# An antibody Fv against an Oscillibacter head-tail connector protein

The starting design is an antibody Fv that sets its heavy-chain loops against a largely helical face of the Oscillibacter head-tail connector protein, with its light chain beside an adjoining charged loop. Nothing here was assayed: all structures and effects on binding are a model's predictions.

Target: MAELTEERRKTLLAYCRIDEEDPDVSLVPGWYAASVAYMTGAGVSIPQDGTDRRALYDLCINYMVLDKYERRNMTITGPIVAENPAFRQTLNQLKLTEPVPELGTGSGG

Starting Fv, numbered sequentially along each chain: VH: EVQLVESGGGLVQPGGSLRLSCAASGFTVLNAWMHWVRKAPGKGLEWVARIIPFAGLTRYADSVKGRFTISADTSKNTAYLQMNSLRAEDTAVYYCSRDSENFLAPGLYWGQGTLVTVSS VL: DIQMTQSPSSLSASVGDRVTITCRASQDISSFLAWYQEKPGKAPKLLIYSATTLQSGVPSRFSGSRSGTDFTLTISSLQPEDFATYYCQQDTRRSDTFGQGTKVEIK

The predicted pose of the binder on its target:
């Protein structure tokens, strides 16, 4: 599971415009972990830092955390993650270009 | 190189409409936070609107809410500001701008602006 | 809405002077504050973000500080190219707001 480094946390909060003093900021690590788990379940492994693939992956994570933050206090009124065309197109690109695993990584049993 | 080029400014009568364009190069608009900021003659900077294209989320200054619409066309890598019901006080140079790649710095990149004049 | 009160509205200074410009936010904005330099006919230039972080390529004579809701831009030794108008901007989620600007003129 990817650790939420302090550097990544800062950029995630900045993307979402979540203040460090926001009463809900303590929920962000959980939303991040859930978003990483969603990507893993969709067949997308965590890309190497500093790559274009990682930038697209992080954009998906940023969106999912922003979506959770925006919905934290209200009924569903914004785009559902599965129905966001930009997210779906980016996720599909990541899935279709997922590096071919070495034998023994893809069979995790 | 990141570049932003505004266009679509001009002279328009009160009550009229204009659409401003912000053509982007050197980055993908889909991945950015994009803003419109204006400067009226003899006045300071005023933030107008922003869009997070990947999330489809917009926000507007109270002075333009209901009259202006910010949007993005990712296939053309361009952001837009649709301005309706224009008033004399909307006369300004309009800039588009983008946050830094890590989103910590607002207004890192700016275009050169496009002039909108609302006059009879 | 968050109001940004910037002072002074203008000042006159000589090359070499220490210049201080302040902004006060009407409510807590954490460190979500940026400083810009604007020259006639040119787009604004980012100087400082996150209240205290100097943007890459900006001279070290510029610095920012925060005390609660009070923010300060300091130019330690004014240079001829620093005669310009300076703006603070809060960039929190509620609305992005600029201060009124401070024009720094040659004495």
């Amino acid at each position: 599971m990817a650790e939420l480094t302090e550097e990544r946390r800062k950029t995630l909060l900045a993307y979402c415009r979540i203040d460090e003093e926001d009463p809900d900021v303590s929920l962000v690590p959980g939303w991040y972990a859930a978003s990483v788990a969603y990507m893993t379940g969709a067949g997308v492994s965590i890309p190497q830092d500093g790559t274009d693939r990682r930038a697209l992956y992080d954009l998906c994570i940023n969106y999912m955390v922003l979506d959770k933050y925006e919905r934290r206090n209200m009924t569903i009124t914004g785009p559902i993650v599965a129905e966001n065309p930009a997210f779906r197109q980016t996720l599909n690109q990541l899935k279709l270009t997922e590096p071919v695993p070495e034998l023994g990584t893809g069979s995790g049993g | 190189e990141v570049q932003l080029v505004e266009s679509g400014g001009g002279l328009v009568q009160p009550g009229g409409s204009l659409r401003l364009s912000c053509a982007a190069s050197g980055f993908t608009v889909l991945n950015a936070w994009m803003h419109w900021v204006r400067k009226a003659p003899g006045k300071g900077l005023e933030w107008v609107a922003r869009i997070i294209p990947f999330a489809g989320l917009t926000r507007y200054a109270d002075s333009v809410k209901g009259r202006f619409t910010i949007s993005a066309d990712t296939s053309k890598n361009t952001a837009y500001l649709q301005m309706n019901s224009l008033r004399a006080e909307d006369t300004a140079v309009y800039y588009c701008s983008r946050d830094s790649e890590n989103f910590l710095a607002p207004g890192l990149y700016w275009g050169q602006g496009t002039l909108v004049t609302v006059s009879s | 809405d968050i109001q940004m009160t910037q002072s002074p509205s203008s000042l006159s200074a000589s090359v070499g002077d220490r210049v201080t410009i302040t902004c006060r936010a009407s409510q807590d904005i954490s460190s979500f504050l940026a400083w810009y330099q604007e020259k006639p006919g040119k787009a604004p230039k980012l100087l400082i973000y996150s209240a205290t972080t100097l943007q890459s390529g900006v001279p070290s004579r510029f610095s920012g500080s925060r005390s609660g809701t009070d923010f300060t831009l300091t130019i330690s030794s004014l240079q001829p190219e620093d005669f310009a108008t300076y703006y603070c901007q809060q960039d929190t989620r509620r609305s992005d707001t600029f201060g009124q600007g401070t024009k720094v003129e040659i004495k």

Heavy Phe54 lies in a hydrophobic patch between target helices. Heavy Trp33, Ile52 and Phe103 gather around target Tyr15, while heavy Asp99 pairs with target Arg17. Each trial mutates the incumbent, the best design so far.

## CDR-H3 and the hydrophobic patch

In trial 1, heavy Asn102→Leu comes out behind in the prediction. The asparagine rests against target Thr11, and with leucine there is no reliable pose to inspect. A polar residue may suit this spot, but that one contact hardly explains the loss.

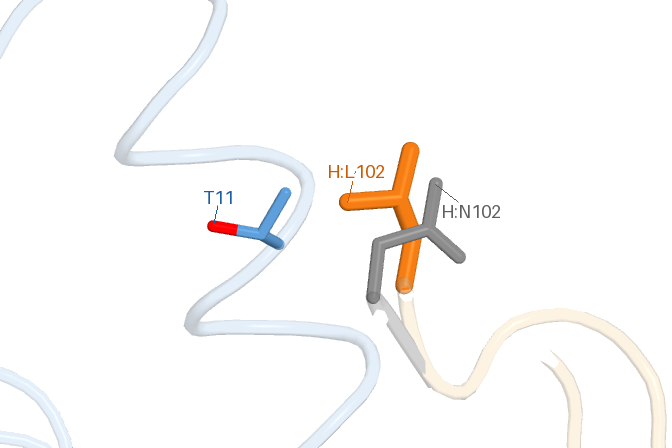
Heavy Asn102→Leu near target Thr11, with the old side chain gray, the new one orange and target residues blue. The close-ups each come from a single predicted structure, whose polar contacts are dashed; the description keeps to bonds found in a majority of the models.

Trial 2, heavy Phe54→Val, leaves the Fv less likely to bind, by the model. The phenylalanine touches target Leu59, Cys60, Tyr63, Ala86, Phe87 and Thr90, and its backbone hydrogen-bonds to target Asn84. The mutant cannot be placed with confidence, probably because valine is too short to span this patch.

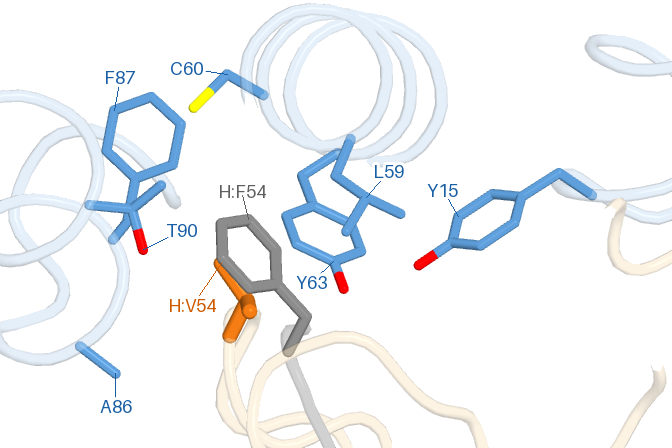
Heavy Phe54→Val among target Leu59, Tyr63, Ala86 and Phe87.

## The acidic rim and CDR-H2

Trial 3 combines light Ser30→Leu and light Arg93→Lys, and the prediction is about level. Leucine trades a hydrogen bond to target Asp19 for packing against it. Lysine, also long and positive, preserves the salt bridge to target Glu70 and the contacts with target Arg17 and Tyr69. Neither mutation is kept.

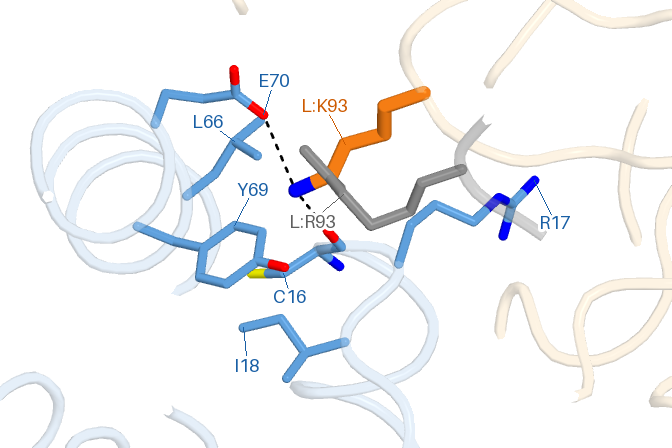
Light Arg93→Lys beside target Arg17, Tyr69 and Glu70.

With heavy Phe54→Leu and light Arg93→Lys, trial 4 falls behind in the prediction. No dependable pose emerges. Since the lysine was tolerated in trial 3, suspicion falls on losing the aromatic ring.

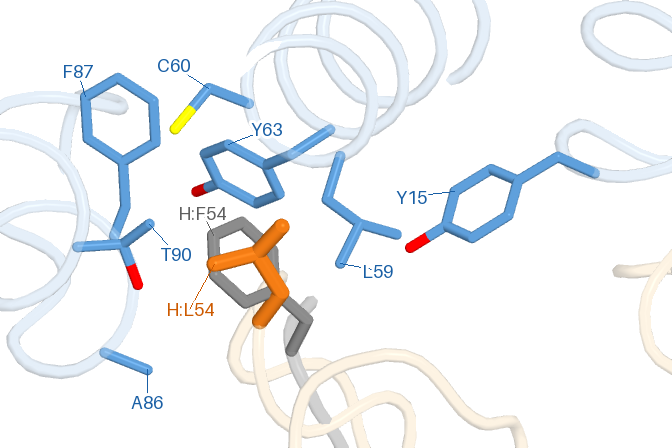
Heavy Phe54→Leu among target Leu59, Tyr63, Ala86 and Phe87.

Heavy Leu57→Arg, in trial 5, comes out ahead in the prediction and becomes the incumbent. The leucine packed against target Leu66, whereas arginine forms salt bridges with target Asp67 and Glu70. Matching this acidic stretch of helix apparently outweighs both the lost packing and a lost hydrogen bond from light Ser30 to target Asp19.

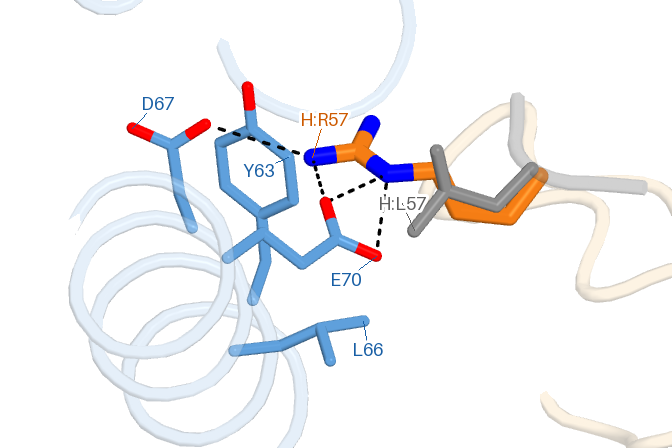
Heavy Leu57→Arg near target Leu66, Asp67 and Glu70.

## Around target Tyr15 and Arg17

Trial 6 brings heavy Ala55→Leu and heavy Phe103→Tyr, and the design is more likely to bind, by the model. Both carry forward. Alanine reached only target Tyr63, while leucine also meets target Tyr15 and Leu66. The new tyrosine retains phenylalanine's packing on target Ala14 and Tyr15 and its backbone hydrogen bond to target Arg17. Heavy Arg57 lets go of target Asp67 but still pairs with Glu70. Leucine's extra hydrophobic coverage is the plausible gain, though it is not tested alone.

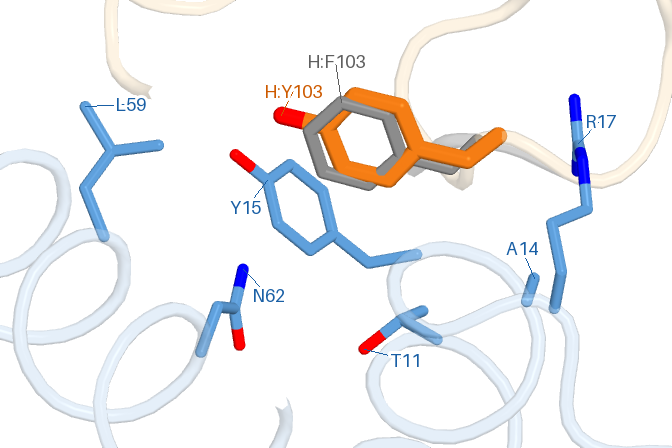
Heavy Phe103→Tyr beside target Ala14, Tyr15 and Arg17.

Heavy Asn31→Tyr and light Ile29→Phe put trial 7 ahead in the prediction, and both join the incumbent. The asparagine only grazed target Ala55 and Leu59; the broad tyrosine ring lies against both and against target Leu56. Light position 29 makes no lasting contact either way, yet nearby light Ser31 and Phe32 gain contacts with the target's Asp19 loop. Either mutation could contribute.

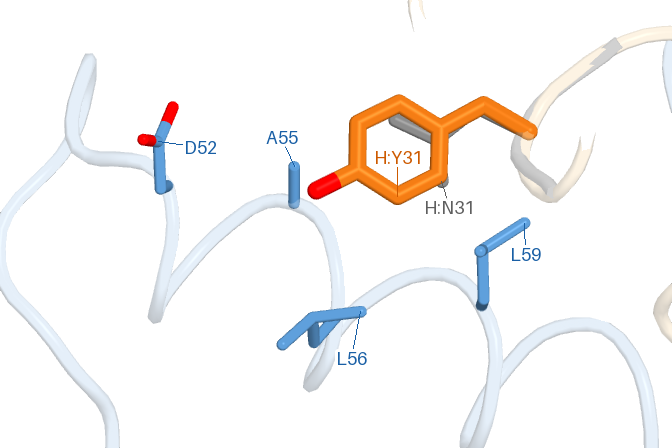
Heavy Asn31→Tyr near target Ala55, Leu56 and Leu59.

By the model, trial 8's combination of heavy Met34→Ile, light Phe32→Ser and light Asp91→Asn is more likely to bind, so all three are kept. The mutated sites themselves do not explain this. Heavy position 34 has no stable target contact before or after, light Ser32 gives up packing on target Arg17, Ile18 and Asp19, and light Asn91 loses a salt bridge and backbone hydrogen bond to target Arg17.

Elsewhere, heavy Tyr31 and Trp33 gain hydrogen bonds to target Tyr15, although heavy Phe54 slips off target Tyr63 and heavy Tyr103 loses its bond to target Arg17. The Fv may be settling differently around that tyrosine.

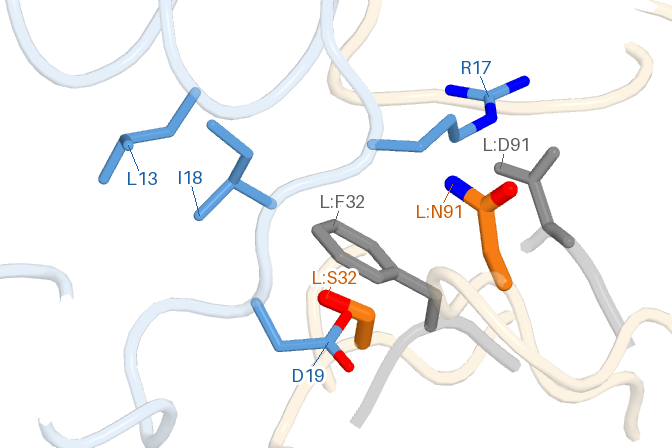
Light Phe32→Ser and Asp91→Asn near target Arg17, Ile18 and Asp19.

## CDR-L3 and the CDR-H2 tip

Trial 9, heavy Leu55→Val with light Arg93→Trp, lands behind in the prediction. Valine touches the same target residues as leucine. Tryptophan packs on target Leu66 and Glu70 and hydrogen-bonds to the latter, but gives up arginine's salt bridge there and its contacts with target Arg17, Asp19 and Tyr69. The missing charge is a reasonable suspect, although the smaller valine may share the cost.

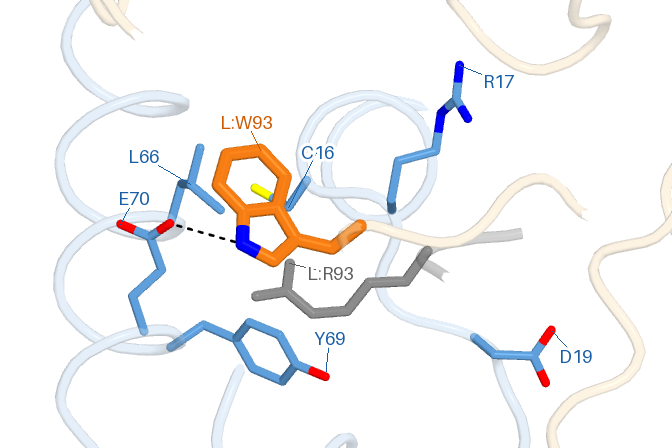
Light Arg93→Trp near target Arg17, Leu66, Tyr69 and Glu70.

Trial 10 makes heavy Phe54→Leu alone, and the model finds it far less likely to bind. Leucine keeps target Leu59, Ala86 and the backbone bond to Asn84 but misses target Phe87, and heavy Trp33 comes off target Tyr15. Hydrophobicity alone seems insufficient here; the ring's reach and flat shape probably matter.

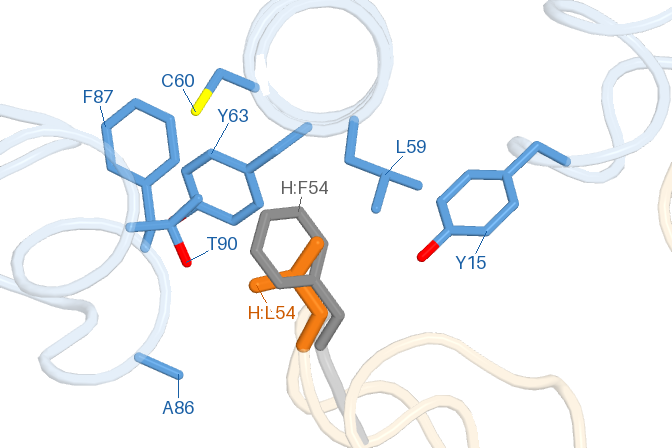
Heavy Phe54→Leu among target Leu59, Ala86 and Phe87.

Heavy Phe54→Pro and heavy Arg57→His leave trial 11 far behind in the prediction. Proline touches only target Tyr63, abandoning the rest of the patch. Histidine, shorter and mostly neutral, rests on target Leu66 instead of pairing with Glu70. Each removes a feature that earlier single mutations favored, so both may hurt.

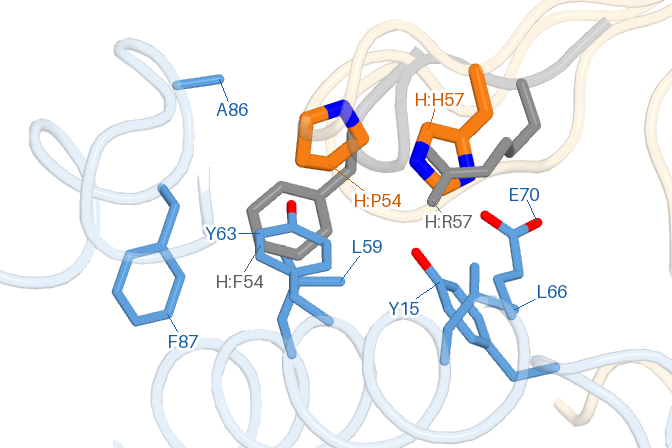
Heavy Phe54→Pro and Arg57→His near target Tyr63, Leu66, Glu70 and Phe87.

## CDR-H3 and the target's charged loop

Heavy Leu104→Met leaves the prediction essentially unchanged in trial 12, and the incumbent stands. Leucine packs on target Ala14, while methionine only brushes it and target Lys10, suggesting that this contact contributes little.

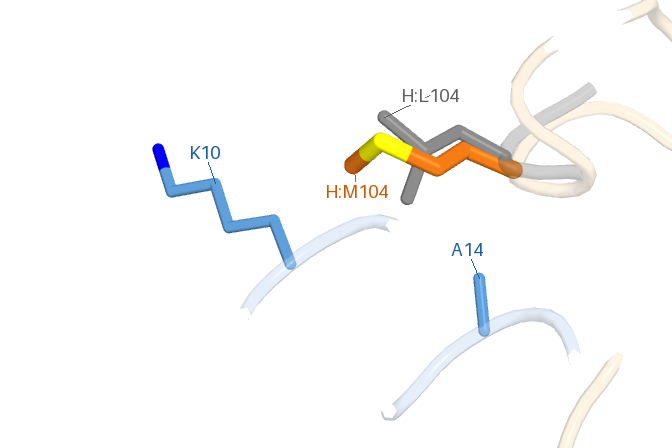
Heavy Leu104→Met near target Lys10 and Ala14.

In trial 13, heavy Asp99→Asn with light Thr92→Val is much less likely to bind, by the model. Neutral asparagine loses the salt bridge to target Arg17, and the hydrogen bonds from heavy Tyr31 and Trp33 to target Tyr15 disappear too. Valine gains a backbone hydrogen bond to target Arg17, which threonine scarcely touched. Removing that arginine's acidic partner is the likelier cause, though it is not isolated.

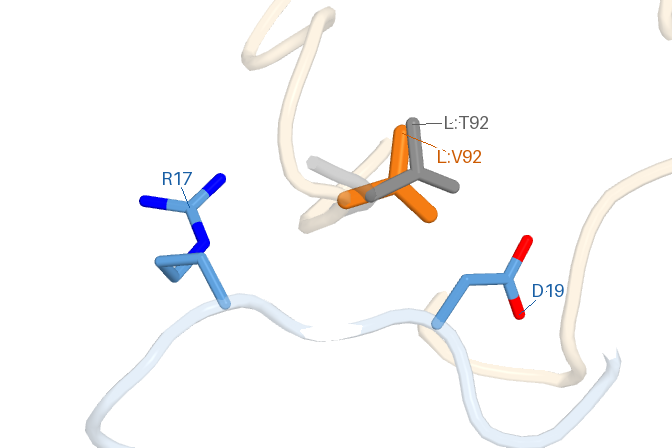
Light Thr92→Val beside target Arg17 and Asp19.

Trial 14 pairs heavy Leu104→Asp with light Ser30→Asn and roughly ties in the prediction, so neither is retained. Aspartate loses the contact with target Ala14, while asparagine replaces serine's hydrogen bond to target Glu21 with one involving the backbone. Both positions again look tolerant.

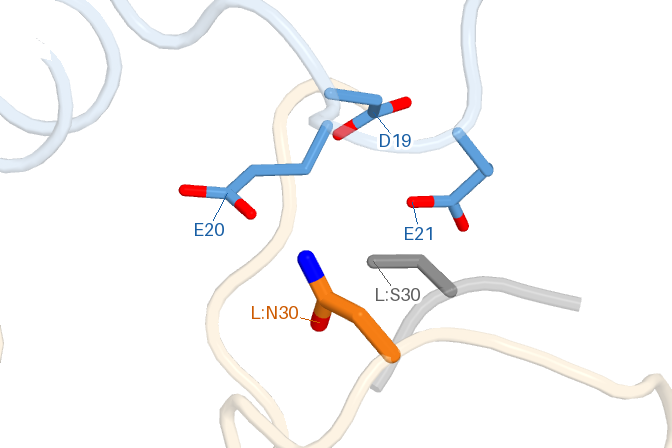
Light Ser30→Asn near target Asp19, Glu20 and Glu21.

## CDR-H2 and CDR-L1

Trial 15 combines heavy Phe54→Tyr, heavy Leu55→Val and light Ser30→Pro, and comes out far behind in the prediction. Tyrosine hydrogen-bonds to target Thr90 but loses target Phe87, perhaps because accommodating the hydroxyl displaces the ring. Valine keeps leucine's partners, and proline exchanges the bond to target Glu21 for packing on Asp19. Heavy Tyr31 and Trp33 also lose contacts with target Tyr15. No single mutation can be blamed.

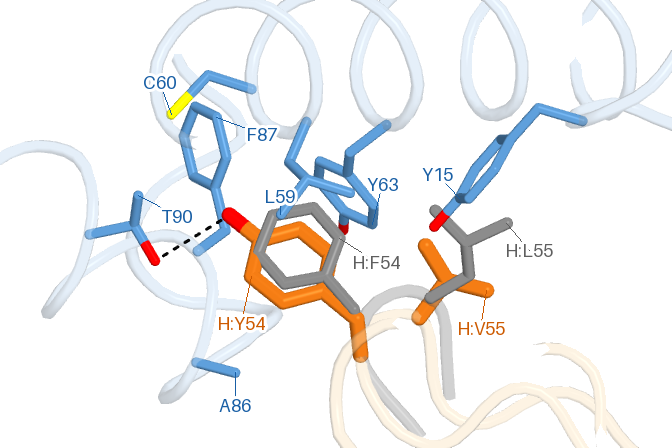
Heavy Phe54→Tyr and Leu55→Val among target Tyr15, Leu59, Phe87 and Thr90.

## What the target wants

The best design comes from trial 8. It has a confidently modelled interface and is far ahead of the start in the prediction. It carries heavy Asn31→Tyr, Met34→Ile, Ala55→Leu, Leu57→Arg and Phe103→Tyr, with light Ile29→Phe, Phe32→Ser and Asp91→Asn.

Final Fv: VH: EVQLVESGGGLVQPGGSLRLSCAASGFTVLYAWIHWVRKAPGKGLEWVARIIPFLGRTRYADSVKGRFTISADTSKNTAYLQMNSLRAEDTAVYYCSRDSENYLAPGLYWGQGTLVTVSS VL: DIQMTQSPSSLSASVGDRVTITCRASQDFSSSLAWYQEKPGKAPKLLIYSATTLQSGVPSRFSGSRSGTDFTLTISSLQPEDFATYYCQQNTRRSDTFGQGTKVEIK

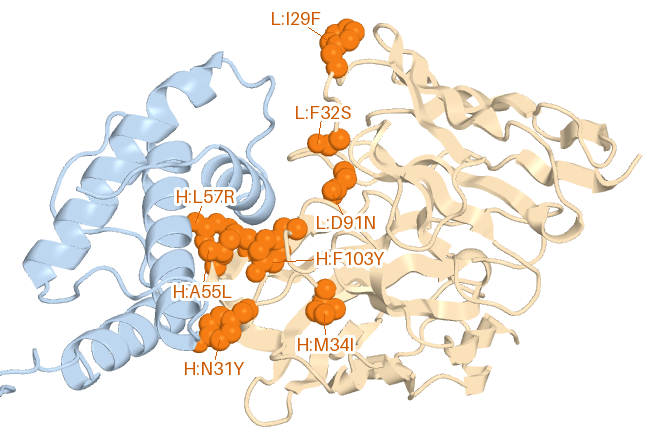
The whole final complex, with the target pale blue, the binder pale orange and side chains that differ from the start as orange spheres.

The predictions favor a hydrophobic center with matched charges around it. Heavy position 54 wants phenylalanine against target Leu59, Ala86 and Phe87. Heavy Tyr31, Trp33, Ile52, Leu55 and Tyr103 surround target Tyr15 with bulky side chains and hydrogen bonds. Target Glu70 suits long, positive residues at heavy 57 and light 93, and target Arg17 appears to need an acid at heavy 99.

Heavy 104 and light 30 allow some variety. The predictions argue against replacing heavy Phe54, putting leucine at heavy 102, or neutralizing those charged partners, though the evidence for heavy 99 and light 93 comes only from combined mutations.